# A nanobody against a DUF86 domain-containing protein

The target, a bacterial DUF86 domain-containing protein: MSKIDDLTRLKHIRDAAAEALFFIENKTREDLDTNRMLSLALVRLIEIIGEAANHVSESSKTKYVKIPWRQIIGMRNRIIHAYFDVDLEIVWQVITQDLFPLIVEVEKAIEDLES

The starting nanobody, numbered sequentially rather than by an antibody scheme: QVQLVESGGALVQPGGSLRLSCAASGFTARFSGWRWYRQAPGKEREWVAYIFGSRAPTSYEDSVKGRFTISRDDARNTVYLQMNSLKPEDTAVYYCAKFDFFNPLQRGPSWGQGTQVTVSS

Structure prediction before any mutation:
């Protein structure tokens, strides 16, 4: 895969993670239960993160070891047990605990590839 | 494009404090991340601190944790770096950078020109 393809995938991860954090800025865990549009949007953003991470080249995955590639690629599988069944507790935990550290490491990788 | 101006750099003694400011002007997106970097002579630029979003989650490079604090004032479109317990190894040119999320025209972060911090014994 080209360096430009990896850069594009990293930017997708960053932007989707940032948008998920933005959507929950003034929300509580209960809002995921009562606001269907919010919960569906957050699930889609997590899917985007996993899809983009899956398509990053093996060379970049080997180089940027602080990005938890296996965890983020498998993330959608952990939250979706069947096509109609989503674990909103795991969704909340991923967004509130994992996405900001991910953004920090992904942005370092973006800067490295652009330099 | 956003213009960034750092200020507040000075010569200080070890143990001293400084507050750096970075003011943005021109067009800015509402949703952005702000970073401070530093570059010592002969070394690569390193990130120092990051502040993100309105909830203001922050991250710091390990060597500055507990000594430096990043903060933002959205009304003034300004970010600050409060630097306490300064050490000679903190001597560097300090740069701020701003990345505006969801701006399709932005190719990379906007950078300032830097402000010199010198900590000498």
């Amino acid at each position: 895969m080209s360096k430009i393809d990896d850069l594009t995938r990293l930017k997708h991860i960053r932007d989707a993670a940032a948008e998920a954090l933005f959507f929950i800025e003034n929300k509580t865990r209960e809002d995921l239960d009562t606001n269907r549009m919010l919960s569906l949007a957050l699930v889609r953003l997590i899917e985007i993160i996993g899809e983009a991470a899956n398509h990053v080249s093996e060379s970049s995955k080997t180089k940027y070891v602080k990005i938890p590639w296996r965890q983020i690629i498998g993330m959608r599988n952990r939250i979706i047990h069947a096509y109609f069944d989503v674990d909103l507790e795991i969704v909340w935990q991923v967004i509130t605990q994992d996405l900001f550290p991910l953004i920090v490491e992904v942005e370092k990788a973006i800067e490295d590839l652009e330099s | 494009q956003v213009q960034l101006v750092e200020s507040g750099g000075a010569l200080v003694q070890p143990g001293g404090s400084l507050r750096l400011s970075c003011a943005a002007s021109g067009f800015t997106a509402r949703f952005s991340g702000w970073r401070w970097y530093r570059q010592a002579p002969g070394k690569e630029r390193e990130w120092v601190a990051y502040i993100f979003g309105s909830r203001a989650p922050t991250s710091y490079e390990d060597s500055v944790k507990g000594r430096f604090t990043i903060s933002r004032d959205d009304a003034r479109n300004t970010v600050y770096l409060q630097m306490n317990s300064l050490k000679p190894e903190d001597t560097a040119v300090y740069y701020c950078a701003k990345f505006d999320f969801f701006n399709p025209l932005q190719r990379g972060p906007s950078w300032g020109q830097g402000t010199q911090v010198t900590v000498s014994s």

All structures and binding outcomes here are a computer model's predictions, not measurements.

## CDR2 and its partners on the target helices

The first trial makes the replacement Tyr50His in the binder's CDR2 loop. The tyrosine lies against target Ile103, Val104 and Glu107 and hydrogen-bonds to that glutamate. The variant scores far below the starting design, which remains the reference, meaning the best design so far. The model cannot place it reliably, so there are no new contacts to read. Histidine is smaller and more polar, and probably covers this partly hydrophobic surface poorly.

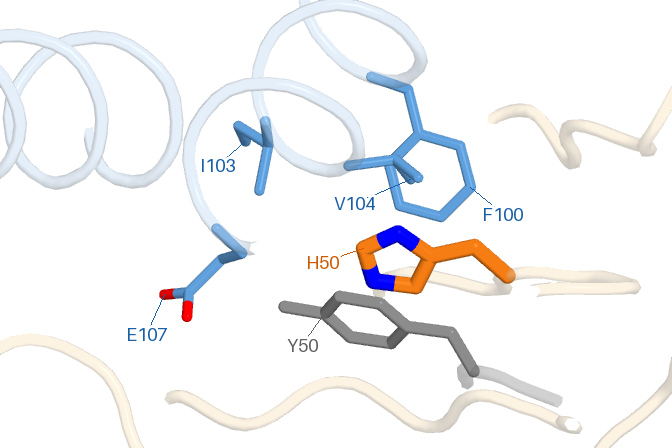
Tyr50His beside target Phe100, Ile103, Val104 and Glu107, with the old side chain gray, the new one orange and target residues blue. In every panel, a dashed line is a polar contact in that particular model; the text goes by what most predictions agree on, which may be fewer bonds.

The second trial pairs Ser54Tyr in CDR2 with Phe99Tyr in CDR3. Ser54 hydrogen-bonds to target Glu25 through both backbone and side chain, while Phe99 rests on target Arg14. By the model, this design is less likely to bind, and it is dropped. Its position on the target is uncertain. A bulky ring may disrupt the serine's close bonding, but either replacement could be responsible.

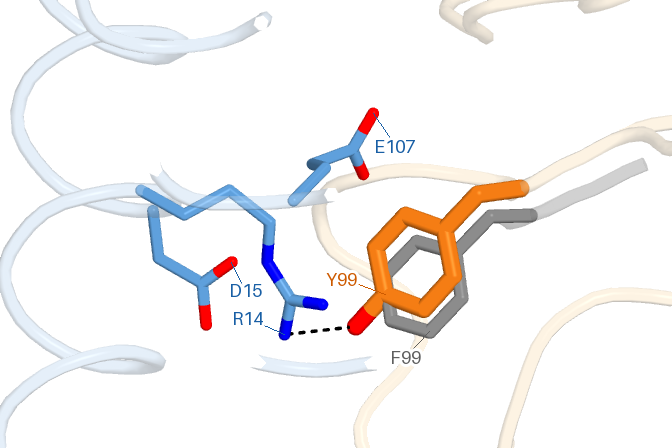
Phe99Tyr with target Arg14, Asp15 and Glu107.

Next come Arg55Ser and Ser59Ile, both in CDR2. Arg55 only grazes target Glu25, and Ser59 sits against target Phe100. The pair scores far below the reference and yields no dependable complex. A branched isoleucine may be too large for the serine's place, or the arginine may matter more than its light contact suggests; this trial cannot separate the two.

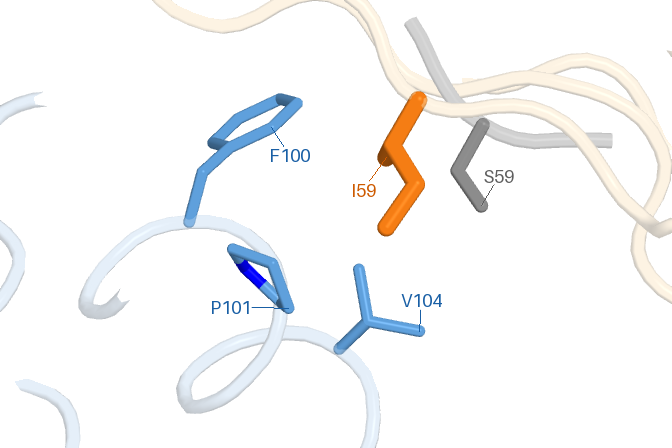
Ser59Ile with target Phe100, Pro101 and Val104.

## CDR1 and the charged contacts

Trial 4 tests Arg30Ser, at a CDR1 position with no lasting contact with the target. The design scores about level with the reference, and the replacement is not kept. Serine makes no regular contact either, which suggests that the interface depends on neither length nor charge here.

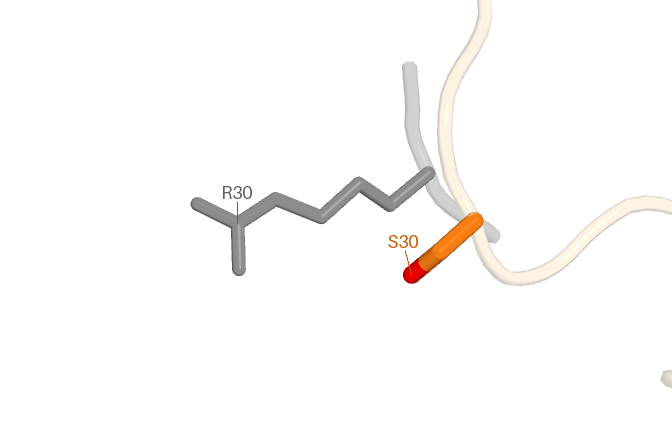
Arg30Ser, with no target residue near enough to be drawn.

Phe31Tyr adds a hydroxyl to a CDR1 ring that lies on target Ala18 and Phe22. The model finds binding about as likely as before, so the reference stands. Tyr31 keeps target Phe22 but gives up Ala18, which binder Phe102 now touches. One ring may be compensating for the other.

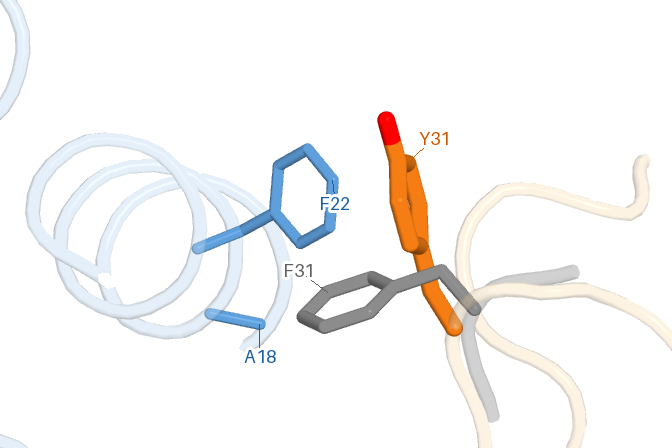
Phe31Tyr with target Ala18 and Phe22.

Trial 6 combines Arg35Tyr with Ser54Lys. Arg35, in CDR1, forms salt bridges with target Glu107 and Glu111, and Ser54 holds target Glu25. The result is far less likely to bind, by the model, and no trustworthy pose emerges. Tyrosine cannot replace the arginine's charge, and lysine may be too long for the serine's site even with an acid nearby. With two polar anchors changed together, neither replacement can be singled out.

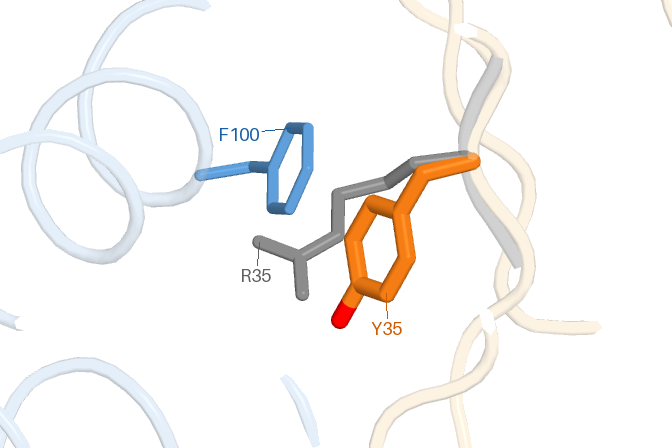
Arg35Tyr with target Phe100, the old binder superposed on the new pose.

Arg30Ser returns in trial 7, now with Phe99Arg. Arg30 has no regular partner, and Phe99 leans on target Arg14. This design scores above the reference and takes its place, carrying both replacements forward. Ser30 stays free, while Arg99 forms a salt bridge with target Glu107 despite lying near the positive Arg14. Binder Ser59 also picks up target Val104, and binder Tyr50 loses target Ile103. Since Arg30Ser alone changes little, Phe99Arg probably supplies the gain, perhaps because attraction to the target's acidic groups outweighs the repulsion.

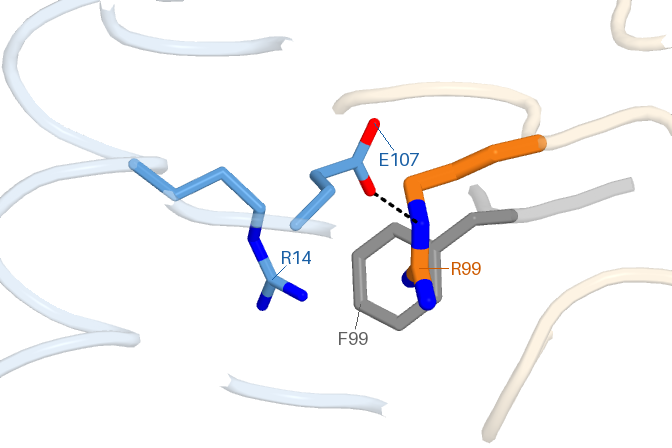
Phe99Arg with target Arg14 and Glu107.

## The hydrophobic surface around target Phe100 and Ala18

Trial 8 makes the replacement Tyr50Met. In the current reference, the tyrosine contacts target Phe100, Val104 and Glu107 and hydrogen-bonds to the glutamate. Binding becomes less likely, by the model, so tyrosine stays. Methionine only brushes those same residues. Together with the histidine result, this suggests that neither a small ring nor a flexible hydrophobic chain can stand in for tyrosine's broad face and reach.

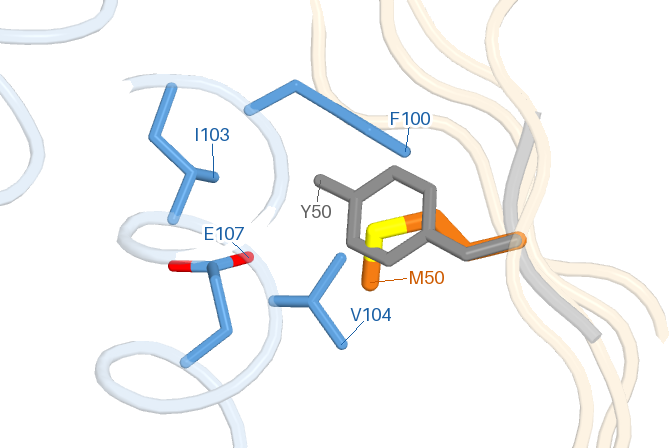
Tyr50Met with target Phe100, Ile103, Val104 and Glu107.

Ser32Asn and Pro57Leu arrive together in trial 9. Ser32, in CDR1, has no consistent target contact, while Pro57, in CDR2, meets target Phe100. The model rates the pair more likely to bind, and it becomes the reference. Asn32 still has no steady partner, and Leu57 stays on target Phe100. Elsewhere, target Glu107 loses its packing with binder Tyr50 and its salt bridge with binder Arg99, and binder Glu44 comes near the similarly charged target Asp112. These shifts do not explain a gain. Leucine may fit the hydrophobic surface better or relax the loop, but neither replacement is tested alone.

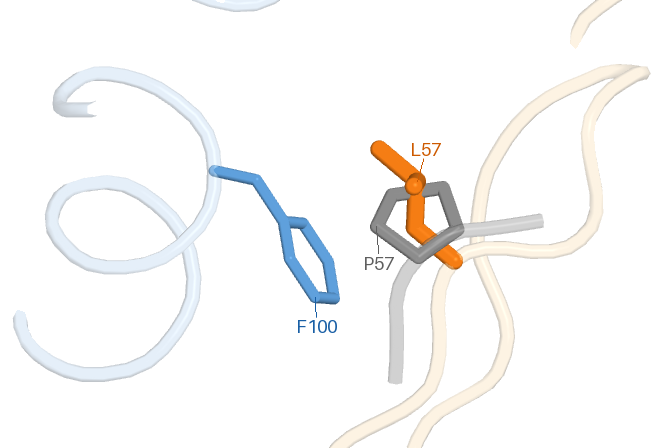
Pro57Leu with target Phe100.

Trial 10 replaces two binder rings, with Phe52Asn and Phe101Val. Phe52, in CDR2, spans target Ala18, Leu21, Phe100 and Ile103; Phe101, in CDR3, covers target Ala18. The variant scores far below the reference, and the model settles on no reliable arrangement. A polar amide is a plausible mismatch for such a nonpolar patch, and valine may be too short to reach the alanine, though their shares in the loss are unknown.

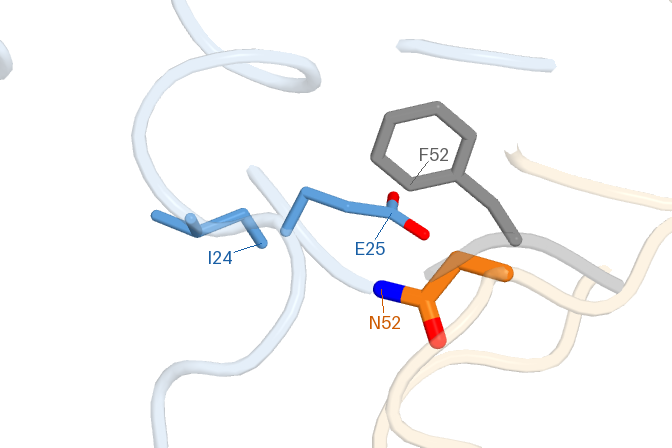
Phe52Asn with target Ile24 and Glu25, the old binder overlaid on the new pose.

The next trial joins Thr58Gln to Phe102Val. Thr58 makes glancing contact with target Phe100, whereas Phe102, in CDR3, lies across target Ala18, Glu19 and Phe22. This design is less likely to bind, by the model, and is set aside. Gln58 is as peripheral as the threonine, but Val102 reaches only target Phe22. Binder Arg99 regains its bridge to target Glu107, and binder Glu44 moves away from target Asp112, yet these changes are not enough. The lost ring is the likelier cause, although it is not isolated.

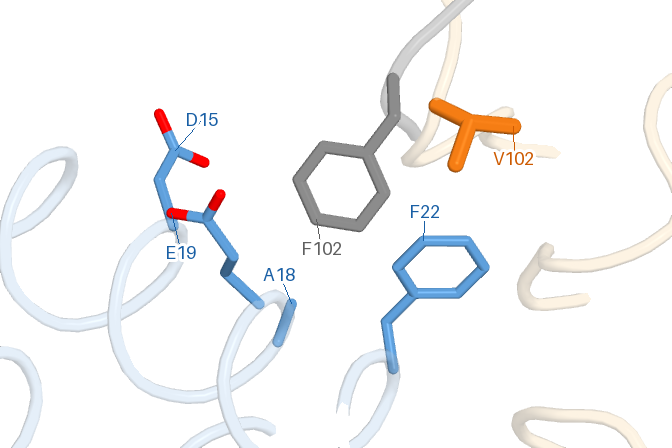
Phe102Val with target Asp15, Ala18, Glu19 and Phe22.

## CDR3 and CDR2 across the helical face

Trial 12 makes Pro109Asp in CDR3, where the proline has no persistent contact with the target. It scores above the reference and is carried forward. Asp109 lies near target Glu107, a pairing of like charges that would normally be unfavorable, and binder Tyr50 again rests against that glutamate. The contacts offer no clear explanation. Removing proline's backbone constraint may let the loop settle differently.

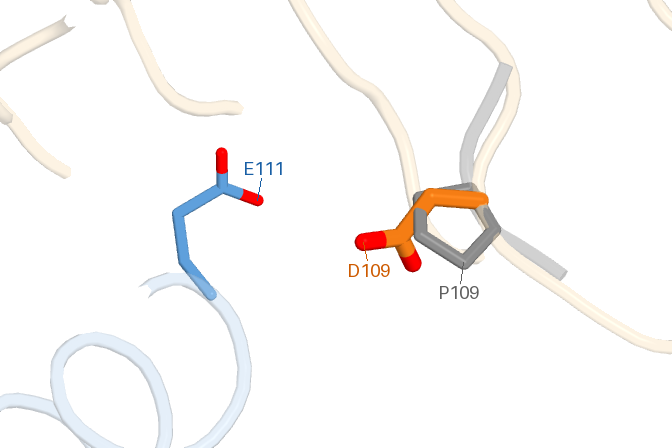
Pro109Asp with target Glu111.

Ser59Ile is now tried alone, on a reference whose serine touches target Phe100 and Val104. By the model, the variant is far less likely to bind, so serine is retained. Ile59 keeps both partners and adds target Pro101, and binder Tyr37 gains a hydrogen bond to target Glu111. More contacts therefore need not mean a better design, and these do not account for the drop. The branched side chain may crowd a closely fitting spot, which would also agree with trial 3.

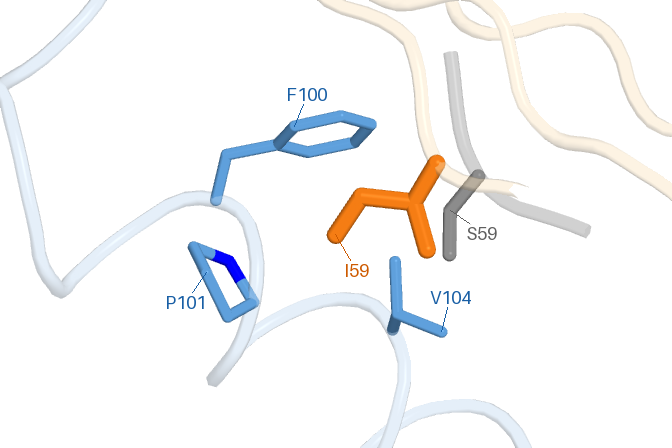
Ser59Ile as a single replacement, with target Phe100, Pro101 and Val104.

Trial 14 tests Phe52Leu, replacing the ring that touches target Ala18, Leu21, Phe100 and Ile103. The design scores above the reference and succeeds it. Leu52 contacts only target Phe100, but binder Leu57 now reaches target Leu21, and binder Tyr37 hydrogen-bonds to target Glu111. Binder Glu44 is no longer close to target Asp112, and binder Trp111 leaves target Glu111. A smaller side chain that is still hydrophobic may let its neighbors seat better. The asparagine of trial 10 is also smaller, but lacks that nonpolar character.

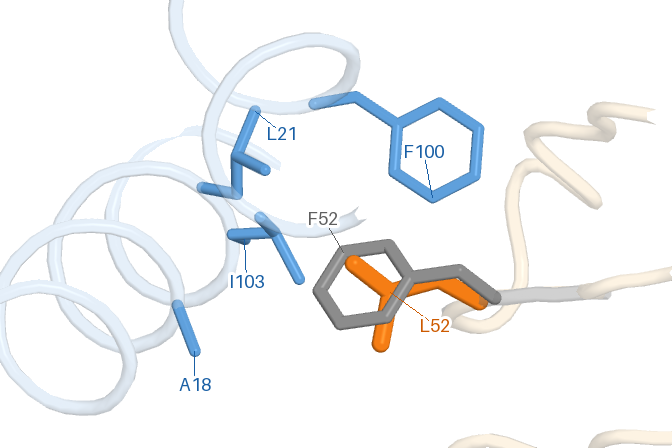
Phe52Leu with target Ala18, Leu21, Phe100 and Ile103.

Phe102Tyr puts a hydroxyl on the CDR3 ring that covers target Ala18, Glu19 and Phe22. The model judges this less likely to bind, and phenylalanine stays. Tyr102 keeps target Glu19 and Phe22 but loses Ala18, a contact that valine also gives up. The hydroxyl's need for space and a polar partner may pull the ring off the alanine.

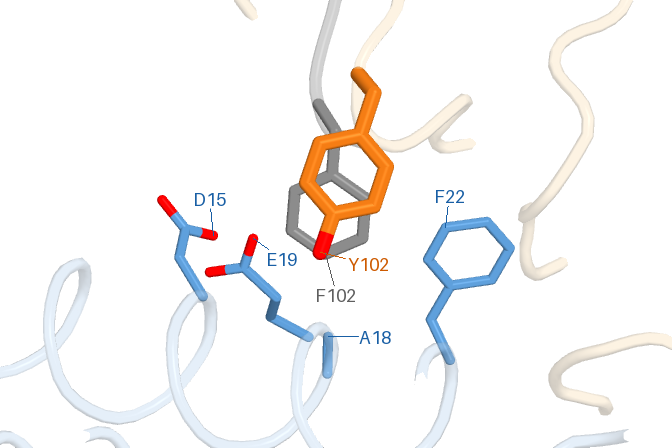
Phe102Tyr with target Asp15, Ala18, Glu19 and Phe22.

## The polar contacts at target Glu25 and Glu107

Trial 16 combines Arg55Trp and Arg99Asp. In this reference, Arg55 lies along target Glu25 and hydrogen-bonds to its backbone, while Arg99 rests against target Arg14 and again bridges to Glu107. The pair scores far below the reference, with no pose firm enough to interpret. Two positive charges are removed and a negative one added opposite a largely acidic surface, so poorer charge matching is a reasonable guess. Tryptophan's bulk could also contribute.

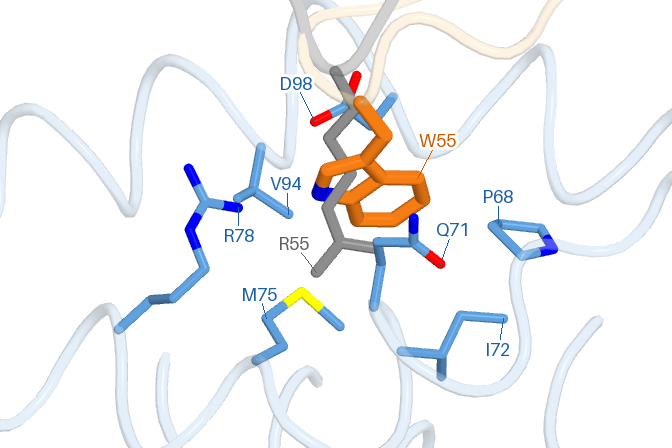
Arg55Trp with target residues including Gln71, Ile72, Met75 and Arg78, the old binder superposed on the new pose.

Ala56Gly removes a methyl group from a CDR2 residue that has no stable target contact. Predicted binding is essentially unchanged, and the reference keeps alanine. Glycine finds no partner either, and the loop seems to tolerate the extra flexibility.

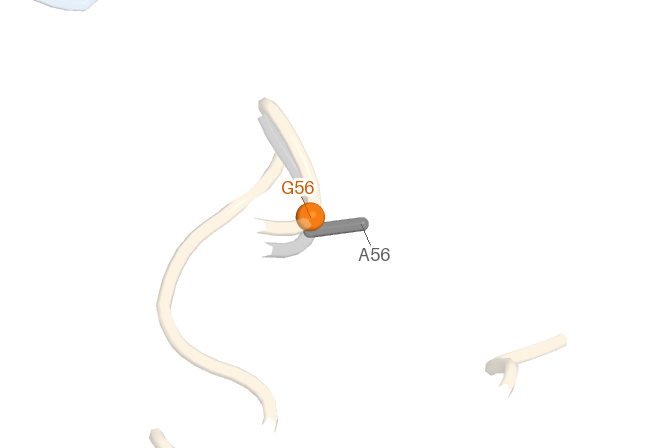
Ala56Gly, with no target residue close enough to show.

Trial 18 pairs Ser54Gly with Arg99Lys. Ser54 bonds to target Glu25 through backbone and side chain, and Arg99 touches target Arg14 while bridging to Glu107. The design scores about the same as the reference and is not adopted. Gly54 preserves the backbone bond, and Lys99 stays against target Arg14 without the salt bridge. Target Glu107 also loses its hydrogen bond from binder Tyr50 but gains contact with binder Arg35. Unless opposing effects cancel, the backbone bond at binder position 54 and the positive charge at 99 seem to matter more than the exact side-chain bonds.

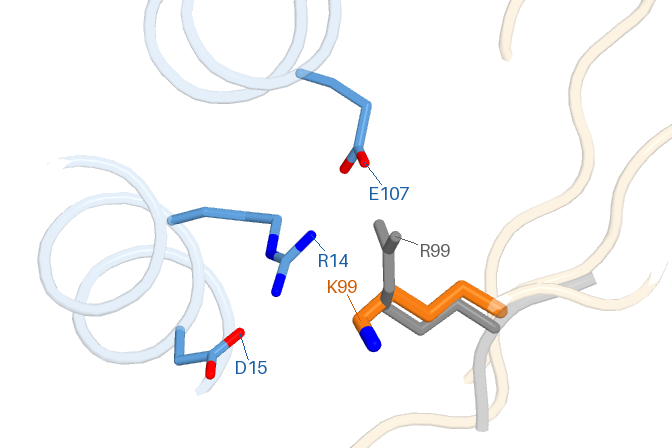
Arg99Lys with target Arg14, Asp15 and Glu107.

In trial 19, Ser54Gly comes with Gly53Arg. Gly53 only skims target Glu25, the residue that Ser54 holds by hydrogen bonds. This combination is less likely to bind, by the model, and the reference stands. Arg53 forms a salt bridge with the glutamate, but Gly54 loses its hold, binder Phe31 no longer touches that residue, and binder Arg55 loses its bond to the target backbone there. As Ser54Gly is tolerated in the previous pairing, the arginine probably displaces the loop, perhaps helped by the flexible glycine beside it.

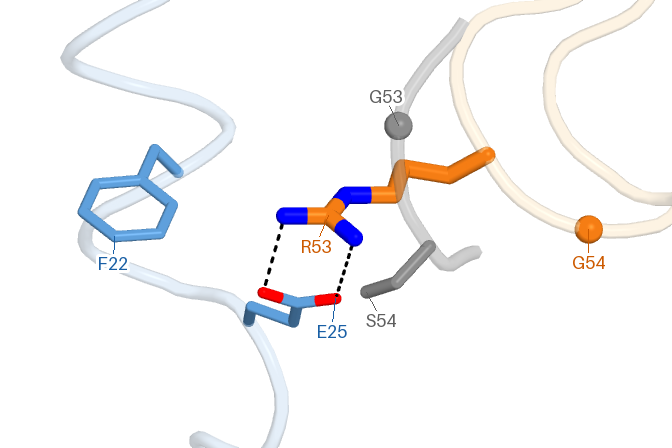
Gly53Arg and Ser54Gly with target Phe22 and Glu25, the old binder overlaid on the new pose.

## The interface as a whole

The best design is the reference set in trial 14. It carries Arg30Ser, Ser32Asn, Phe52Leu, Pro57Leu, Phe99Arg and Pro109Asp. By the model, it is far more likely to bind than the starting nanobody, and its interface is predicted with confidence.

Its sequence: QVQLVESGGALVQPGGSLRLSCAASGFTASFNGWRWYRQAPGKEREWVAYILGSRALTSYEDSVKGRFTISRDDARNTVYLQMNSLKPEDTAVYYCAKRDFFNPLQRGDSWGQGTQVTVSS

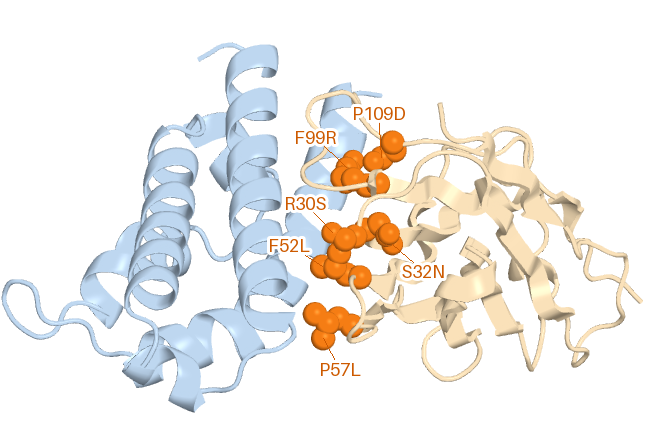
The whole final complex, with the target pale blue, the binder pale orange and the side chains that differ from the start as orange spheres.

The predictions favor a binder that covers the target's hydrophobic surface with side chains of well-matched size. Over target Leu21, Phe100, Ile103 and Val104, that means tyrosine at binder position 50, leucine at 52 and a small serine at 59. Leucine also fits at 57, though its benefit is not isolated. Around target Ala18 and Phe22, the best design has aromatic rings at binder positions 31, 101 and 102. Tyrosine is tolerated at 31, but phenylalanine is preferred at 102.

Around this core, the predictions favor positive charges and hydrogen-bond donors facing the target's glutamates. Binder Arg35 and Arg99 meet target Glu107, with lysine apparently acceptable at 99. The binder's framework residues Tyr37 and Arg45 meet target Glu111, and its Ser54 and Arg55 hold target Glu25. Aspartate is preferred to proline at binder position 109, for unclear reasons.

The clearest things to avoid in the binder are histidine or methionine at 50, isoleucine at 59 and tyrosine at 102. The paired trials also caution, less directly, against a polar residue at 52, smaller side chains at 101 or 102, bulk at 53 or 54, and loss of positive charge at 35, 55 or 99.